Designing a minibinder against SAP18

The starting design is a helical minibinder of 92 residues, modelled with its first two helices against histone deacetylase complex subunit SAP18 from Protostomia. All structures and effects on binding here are computed, presumably reasonable guesses rather than measurements.

Target: MASGALESMIVEEKPEPEKPVDREKTCPLLLRVFCSTGRHHNVMEYSRGNVPANELQIYTWMDATLREITSLVKDVNPEAKRKGTYFDFALVFPDMRNAGYRMREIGTTCSGQKGADDGKTLSQCRFCIGDYMDISITPPKQAMPLRRNRRPY

Starting design: MSAEELLEILPEQVIKLREQISGPRYNDSNLPQVEVQVKWIIDKLEKNKDEKLEELAEKFKEIEEILESEENDKEDLEDILDEMIESIEELQ

This is the structural model for those sequences.
Amino acid sequence: MASGALESMIVEEKPEPEKPVDREKTCPLLLRVFCSTGRHHNVMEYSRGNVPANELQIYTWMDATLREITSLVKDVNPEAKRKGTYFDFALVFPDMRNAGYRMREIGTTCSGQKGADDGKTLSQCRFCIGDYMDISITPPKQAMPLRRNRRPY
Amino acid sequence: MSAEELLEILPEQVIKLREQISGPRYNDSNLPQVEVQVKWIIDKLEKNKDEKLEELAEKFKEIEEILESEENDKEDLEDILDEMIESIEELQ
Repeated sequence: MASGALESMIVEEKPEPEKPVDREKTCPLLLRVFCSTGRHHNVMEYSRGNVPANELQIYTWMDATLREITSLVKDVNPEAKRKGTYFDFALVFPDMRNAGYRMREIGTTCSGQKGADDGKTLSQCRFCIGDYMDISITPPKQAMPLRRNRRPY
Repeated sequence: MSAEELLEILPEQVIKLREQISGPRYNDSNLPQVEVQVKWIIDKLEKNKDEKLEELAEKFKEIEEILESEENDKEDLEDILDEMIESIEELQ
């Protein structure tokens, strides 16, 4: 087992622990967020000069967590406050090999429940200024209300 | 924020602006962030109302005007930012 343990090592750690952010002395960053129900936007909707509709602009800092961002999204989308709603976060950034964009999943949170990704910061997710954030919002399963004859509005 | 605290952080802020303007994403996704940062700095300088900082505020407003211009000359921005690092050092 010694040679196997020495041959490879799983490096799970992020870059060195980030220094604390003093939000009073640090200019906020603009986080451009695009939400969709049950799925992420198609990455092809992102191109030079083009983004999906209904951009949400969040001014925050690199120490913002996915839970903090979830709370901000819930403030502008009351439907997302339902207990059991999942938020799947992805970053969208240019693909240096071509003119398109790539999407990378960074974590998941859930309304009303604690999760392992709640404390992930933008820094830990390797957010770069200019990246977009795409959030797939998935409501709880439709197991309770079987009668859908009327619109809930 | 006090004038001395602001002067302590400004060199790093100017260096960050310089890097974002000189970087490969300037005319793509980085320009909005540069605008946010310049406006943030101007706001901090003006709220301070310290006469030592008035010249710095005017230089950042010059940068803001260039950013809003049709030409948005990157080399002019770089030159102004390089001069500003020296100006900030003289005030410390």

The binder's Met1 and Glu5 meet target Lys25, while its Arg25 and Ser29 lie against target Gly130. Further along helix 2, the binder's Gln33 hydrogen-bonds to the target backbone, Val36 rests on target Tyr59, Gln37 touches target Cys27, and Trp40 covers target Lys25 through Pro28. Substitutions are always in the binder, and each mutant is built from and compared with the best so far, called the working design.

1. Binder Arg25 contacts target Pro94, hydrogen-bonds to the Gly130 backbone and forms a salt bridge with Asp131. Would you expect leucine in its place to loosen the hold? Prediction: No, the hold is about unchanged. Leucine makes no lasting contact, so arginine's interactions seem dispensable. The working design keeps Arg25.

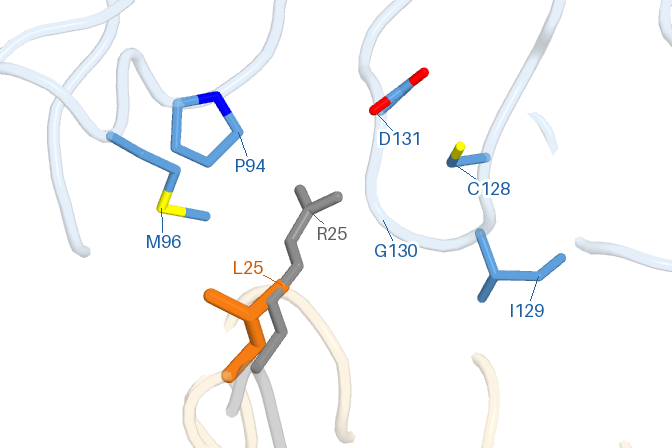
Leucine in place of Arg25 near target Pro94, Gly130 and Asp131, with the old side chain gray, the new one orange and target residues blue. In every panel, a dashed line is a polar contact in that particular model; the description keeps to bonds found in a majority of the models.

2. Binder Ile9 grazes target Lys25, and Trp40 lies across target Lys25, Thr26, Cys27 and Pro28. Would tryptophan in place of Ile9, with leucine in place of Trp40, help or hurt? Prediction: Hurt, severely. No reliable pose emerges, and the pair is dropped. Leucine may be too small to replace the broad ring, though added bulk at position 9 could also matter.

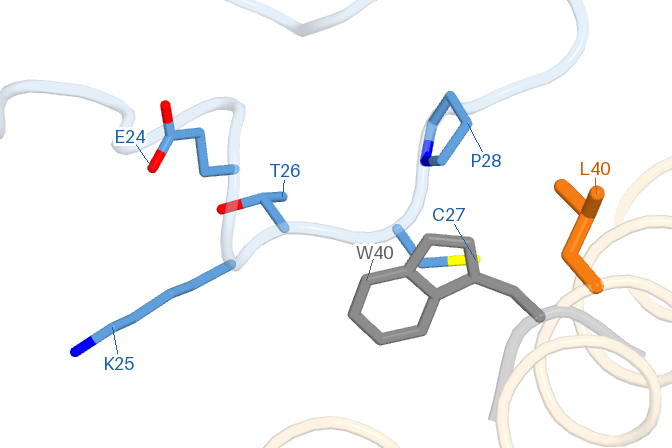
Leucine in place of Trp40, beside target Lys25 through Pro28.

3. Binder Arg25 reaches target Pro94, Gly130 and Asp131, while Gln33 bonds to the backbone of target Pro28 and Leu30 and touches Leu29 and Ile129. With lysine in place of Arg25 and alanine in place of Gln33, does binding drop? Prediction: Yes, steeply. The model cannot place this mutant with confidence, and it is discarded. Since position 25 tolerates leucine, the likelier culprit is alanine, whose side chain cannot hydrogen-bond.

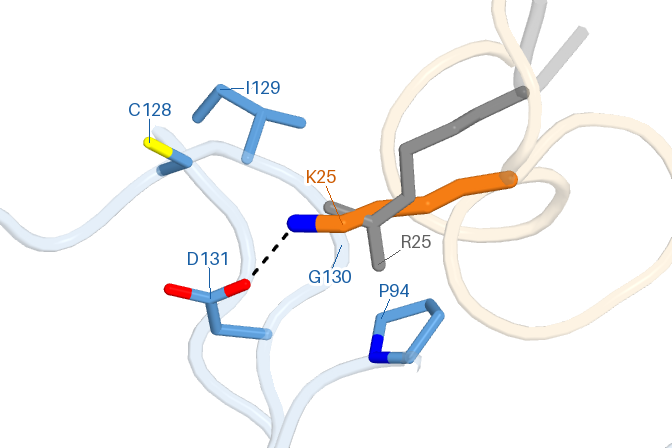
Lysine in place of Arg25, near target Pro94, Gly130 and Asp131.

4. Is arginine in place of Gln33, the binder's link to the backbone of target Pro28 and Leu30, an upgrade or a downgrade? Prediction: A large downgrade. The pose becomes uncertain, so Gln33 stays. A long, charged side chain probably fits poorly where a neutral amide sits against backbone and the nonpolar target residues Leu29 and Ile129.

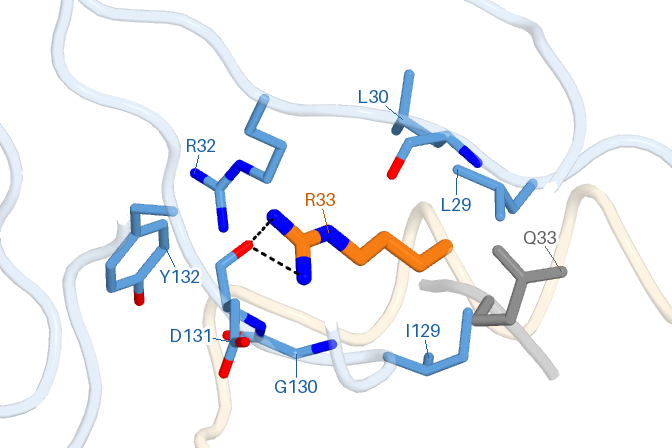
Arginine in place of Gln33, near target Leu29, Leu30 and Ile129.

5. Binder Gln20 only brushes target Ile129, as binder Pro32 does target Leu30. Would methionine in place of Gln20, with glutamine in place of Pro32, be a gain or a loss? Prediction: A gain, and both enter the working design. Met20 still only brushes Ile129, but Gln32 settles against Leu30, and binder Ser29 gains a hydrogen bond to target Arg32. Removing proline may also steady helix 2, although neither substitution is tested alone.

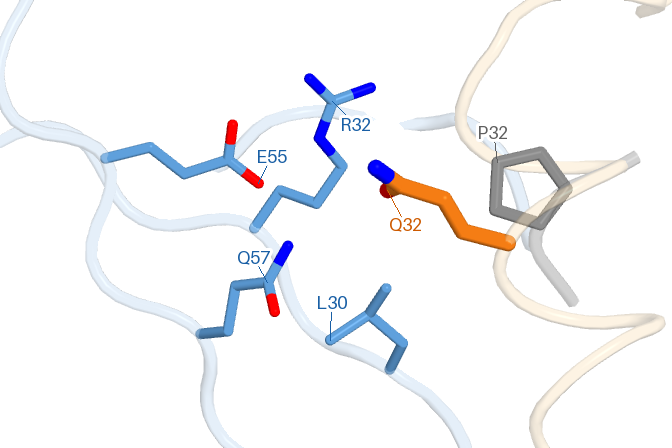
Glutamine in place of Pro32, near target Leu30 and Arg32.

6. Binder Asn30 skims target Ile129 and Gly130, and Gln33 bonds to the backbone of target Pro28 and Leu30. What happens to binding with lysine in place of Asn30 and asparagine in place of Gln33? Prediction: It likely goes up, and both are kept. Lys30 remains peripheral, while Asn33 retains the Leu30 backbone bond and nestles against target Leu30 and Ile129. Binder Ser29 trades its bond to target Arg32 for one to the Gly130 backbone and meets Tyr132; binder Gln32 now leans on target Arg32. The shorter amide may seat the helix better, but the credit belongs to the pair.

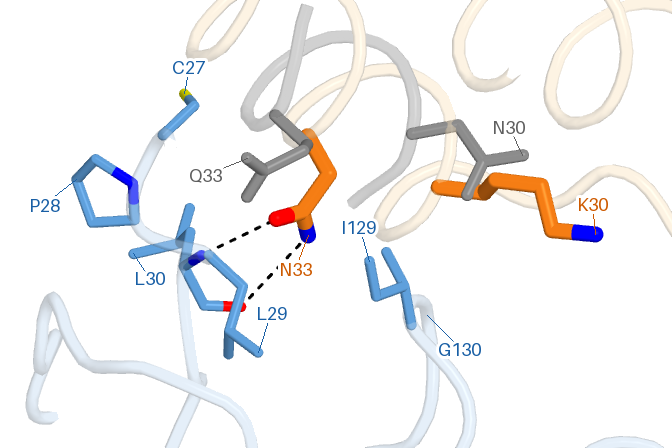
Asparagine in place of Gln33 and lysine in place of Asn30, near target Leu30, Ile129 and Gly130.

7. Binder Arg25 now only grazes target Pro94 and Met96, while Gln32 touches target Leu30 and hydrogen-bonds to Arg32. Would you expect isoleucine in place of Arg25, with methionine in place of Gln32, to loosen the hold? Prediction: No, it stays much the same. Ile25 contacts Pro94 and Met32 lies against Leu30 and Arg32, but binder Gln32's hydrogen bond disappears, as do those from binder Asn27 and Ser29 to target Gly130. Nonpolar packing may offset these losses. Neither substitution is kept.

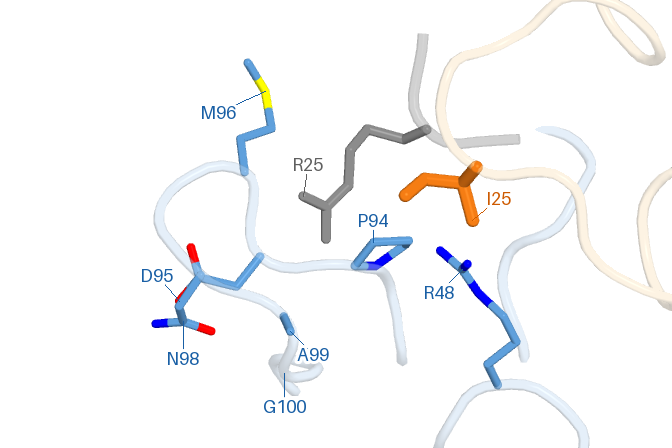
Isoleucine in place of Arg25, near target Pro94 and Met96.

8. Binder Ile9 lightly touches target Lys25, and Asn33 bonds to the backbone of target Leu30. Would valine in place of Ile9, with aspartate in place of Asn33, help or hurt? Prediction: Hurt, greatly. No dependable pose is found, and the pair is set aside. Aspartate matches asparagine in size but adds a charge and cannot donate a hydrogen bond, a plausible cause, though valine may contribute.

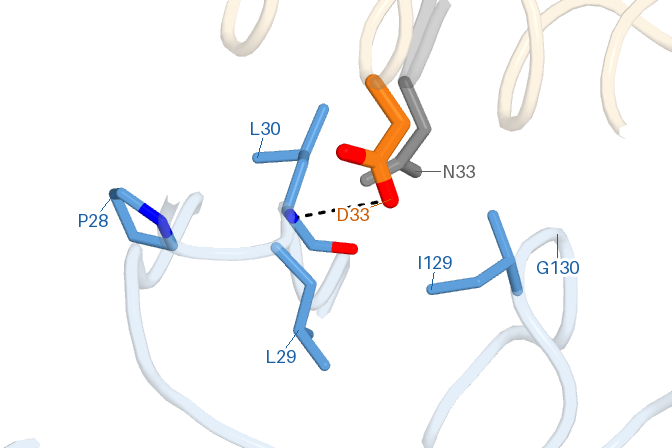
Aspartate in place of Asn33, near target Leu30 and Ile129.

9. Binder Gln13 just reaches target Cys27. With aspartate in place of Gln13, does binding drop? Prediction: No, it holds roughly steady. Asp13 has no stable contact and the pose shifts, suggesting that this light touch contributes little. Gln13 remains.

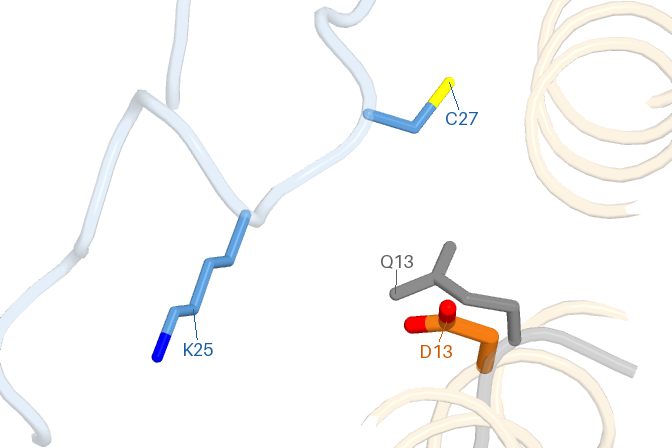
Aspartate in place of Gln13, near target Lys25 and Cys27.

10. Binder Pro24 brushes target Met96, while Ser29 bonds to the backbone of target Gly130 and touches Tyr132. Is isoleucine in place of Pro24, with leucine in place of Ser29, an upgrade or a downgrade? Prediction: A large downgrade, so neither is kept. Ile24 makes no steady contact. Leu29 presses against target Arg32, Gly130 and Tyr132 without the hydrogen bond, so this spot may prefer something small and polar, though isoleucine could share the blame.

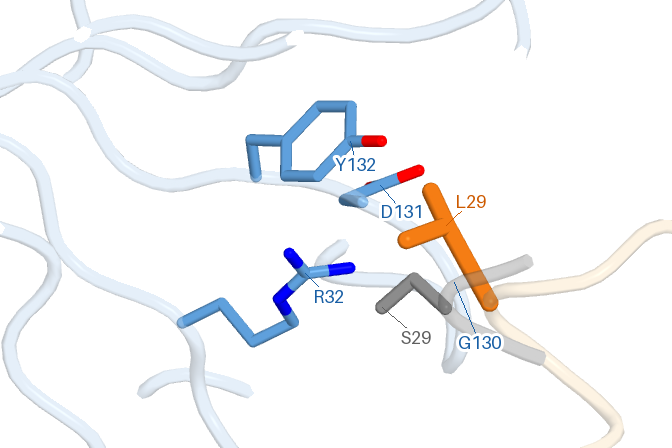
Leucine in place of Ser29, near target Arg32, Gly130 and Tyr132.

11. Would alanine in place of Pro24, which hardly reaches target Met96, be a gain or a loss? Prediction: A gain, and it joins the working design. Ala24 only skims target Arg48, but binder Asn27 now rests on target Pro94 and Gly130, and binder Gln13 on target Cys27. Binder Gln32 leaves target Leu30. The benefit looks indirect: alanine may let the turn after helix 1 settle more favorably.

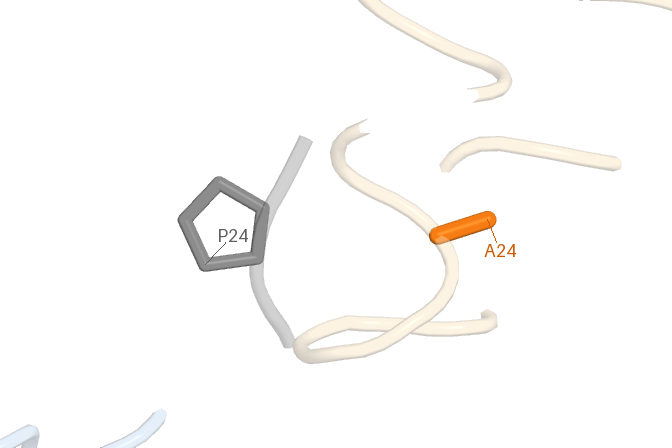
Alanine in place of Pro24, with the old binder laid onto the new pose and no target residue close enough to draw.

12. Binder Ala24 grazes target Arg48, and Asn27 touches target Pro94 and bonds to the Gly130 backbone. What happens to binding with proline in place of Ala24 and threonine in place of Asn27? Prediction: It likely goes down. Pro24 has no steady contact, and Thr27 merely brushes Pro94. Binder Ile9 and Arg25 gain packing, but hydrogen bonds from binder Ser29 to target Arg32 and binder Lys30 to target Ile129 vanish. Restoring proline and losing the amide probably both disturb the turn, and neither is kept.

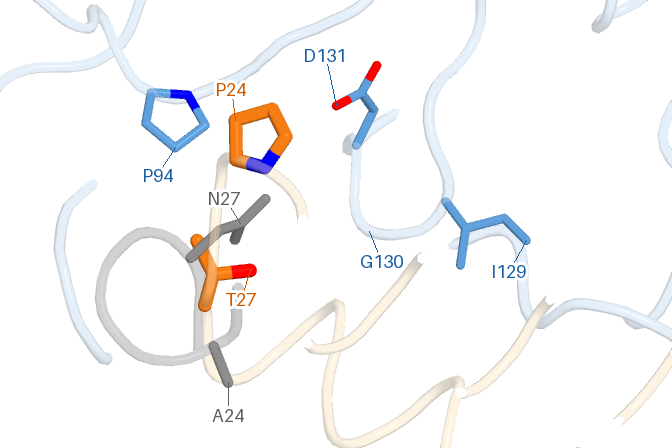
Threonine in place of Asn27 and proline in place of Ala24, with target Pro94 and Gly130.

13. Binder Gln13 contacts target Cys27, and Ser29 bonds to target Arg32 and the Gly130 backbone. Would you expect glutamate in place of Gln13, with asparagine in place of Ser29, to loosen the hold? Prediction: Yes, it loosens, and the pair is dropped. Glu13 only skims target Lys25 through Cys27. Asn29 bonds to the backbone of target Gly130 and Asp131 but no longer to Arg32, and binder Asn27 loses its contacts with Pro94 and Gly130. Extra bulk at position 29 may displace that neighbor, though glutamate's role is unresolved.

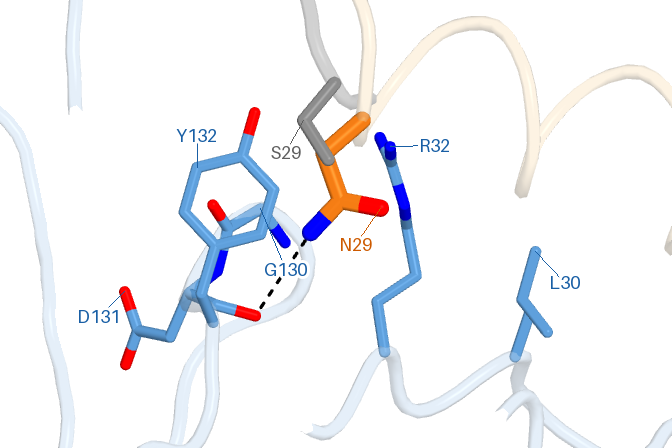
Asparagine in place of Ser29, near target Arg32, Gly130 and Asp131.

14. Binder Ser2 has no steady target contact. Would threonine in its place help or hurt? Prediction: Neither, really. Thr2 also stays clear of the target, presumably leaving its extra methyl group nothing to touch. Ser2 stays.

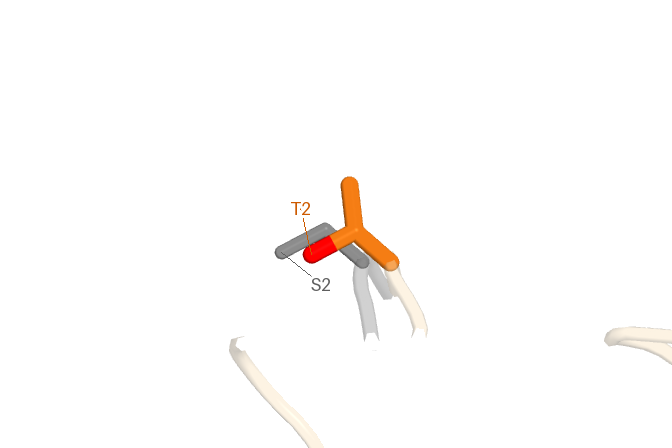
Threonine in place of Ser2, with no target residue close enough to draw.

15. Binder Asp43 in helix 2 and Glu58 in helix 3 make no lasting target contacts. With glutamate in place of Asp43 and glutamine in place of Glu58, does binding drop? Prediction: No, it holds about steady. Both replacements remain off the interface, which probably explains the result, and neither is adopted.

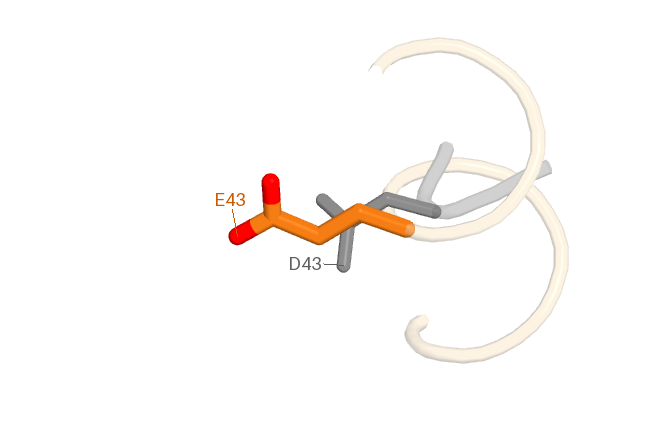
Glutamate in place of Asp43, with no target residue close enough to draw.

The best design is mutant 11, carrying Met20, Ala24, Lys30, Gln32 and Asn33. It is predicted to bind far better than the start, with a confidently modelled interface.

Final design: MSAEELLEILPEQVIKLREMISGARYNDSKLQNVEVQVKWIIDKLEKNKDEKLEELAEKFKEIEEILESEENDKEDLEDILDEMIESIEELQ

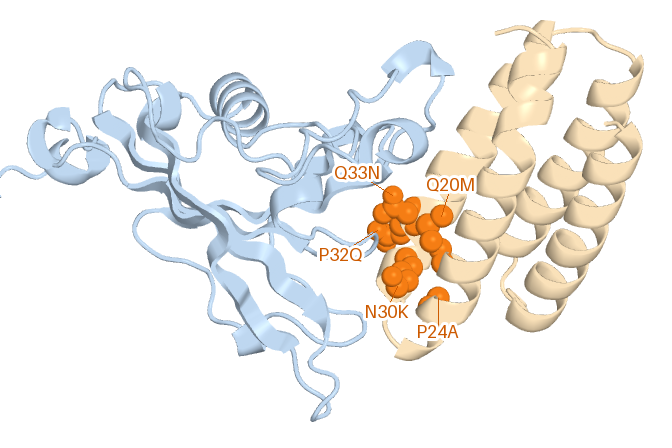
The whole final complex, target pale blue and binder pale orange, with side chains that differ from the start as orange spheres.

For this target, the predictions favor compact polar side chains that reach its backbone. Binder position 33 suits a neutral amide facing target Leu30. Position 29 suits a small serine linking target Arg32 and Gly130, supported by binder Asn27 at Gly130, Lys30 at Ile129 and Gln32 at Arg32. Nonpolar packing completes the interface, with binder Trp40 across target Lys25 through Pro28, Val36 against Leu30 and Tyr59, and Met20 against Ile129. Alanine is favored at binder position 24, while position 25 appears tolerant.

The predictions argue against charge or alanine at binder position 33, larger residues at 29, proline at 24 or 32, and shrinking Trp40. Only arginine at 33 and proline at 24 are judged by single substitutions; the other cautions are inferred from pairs.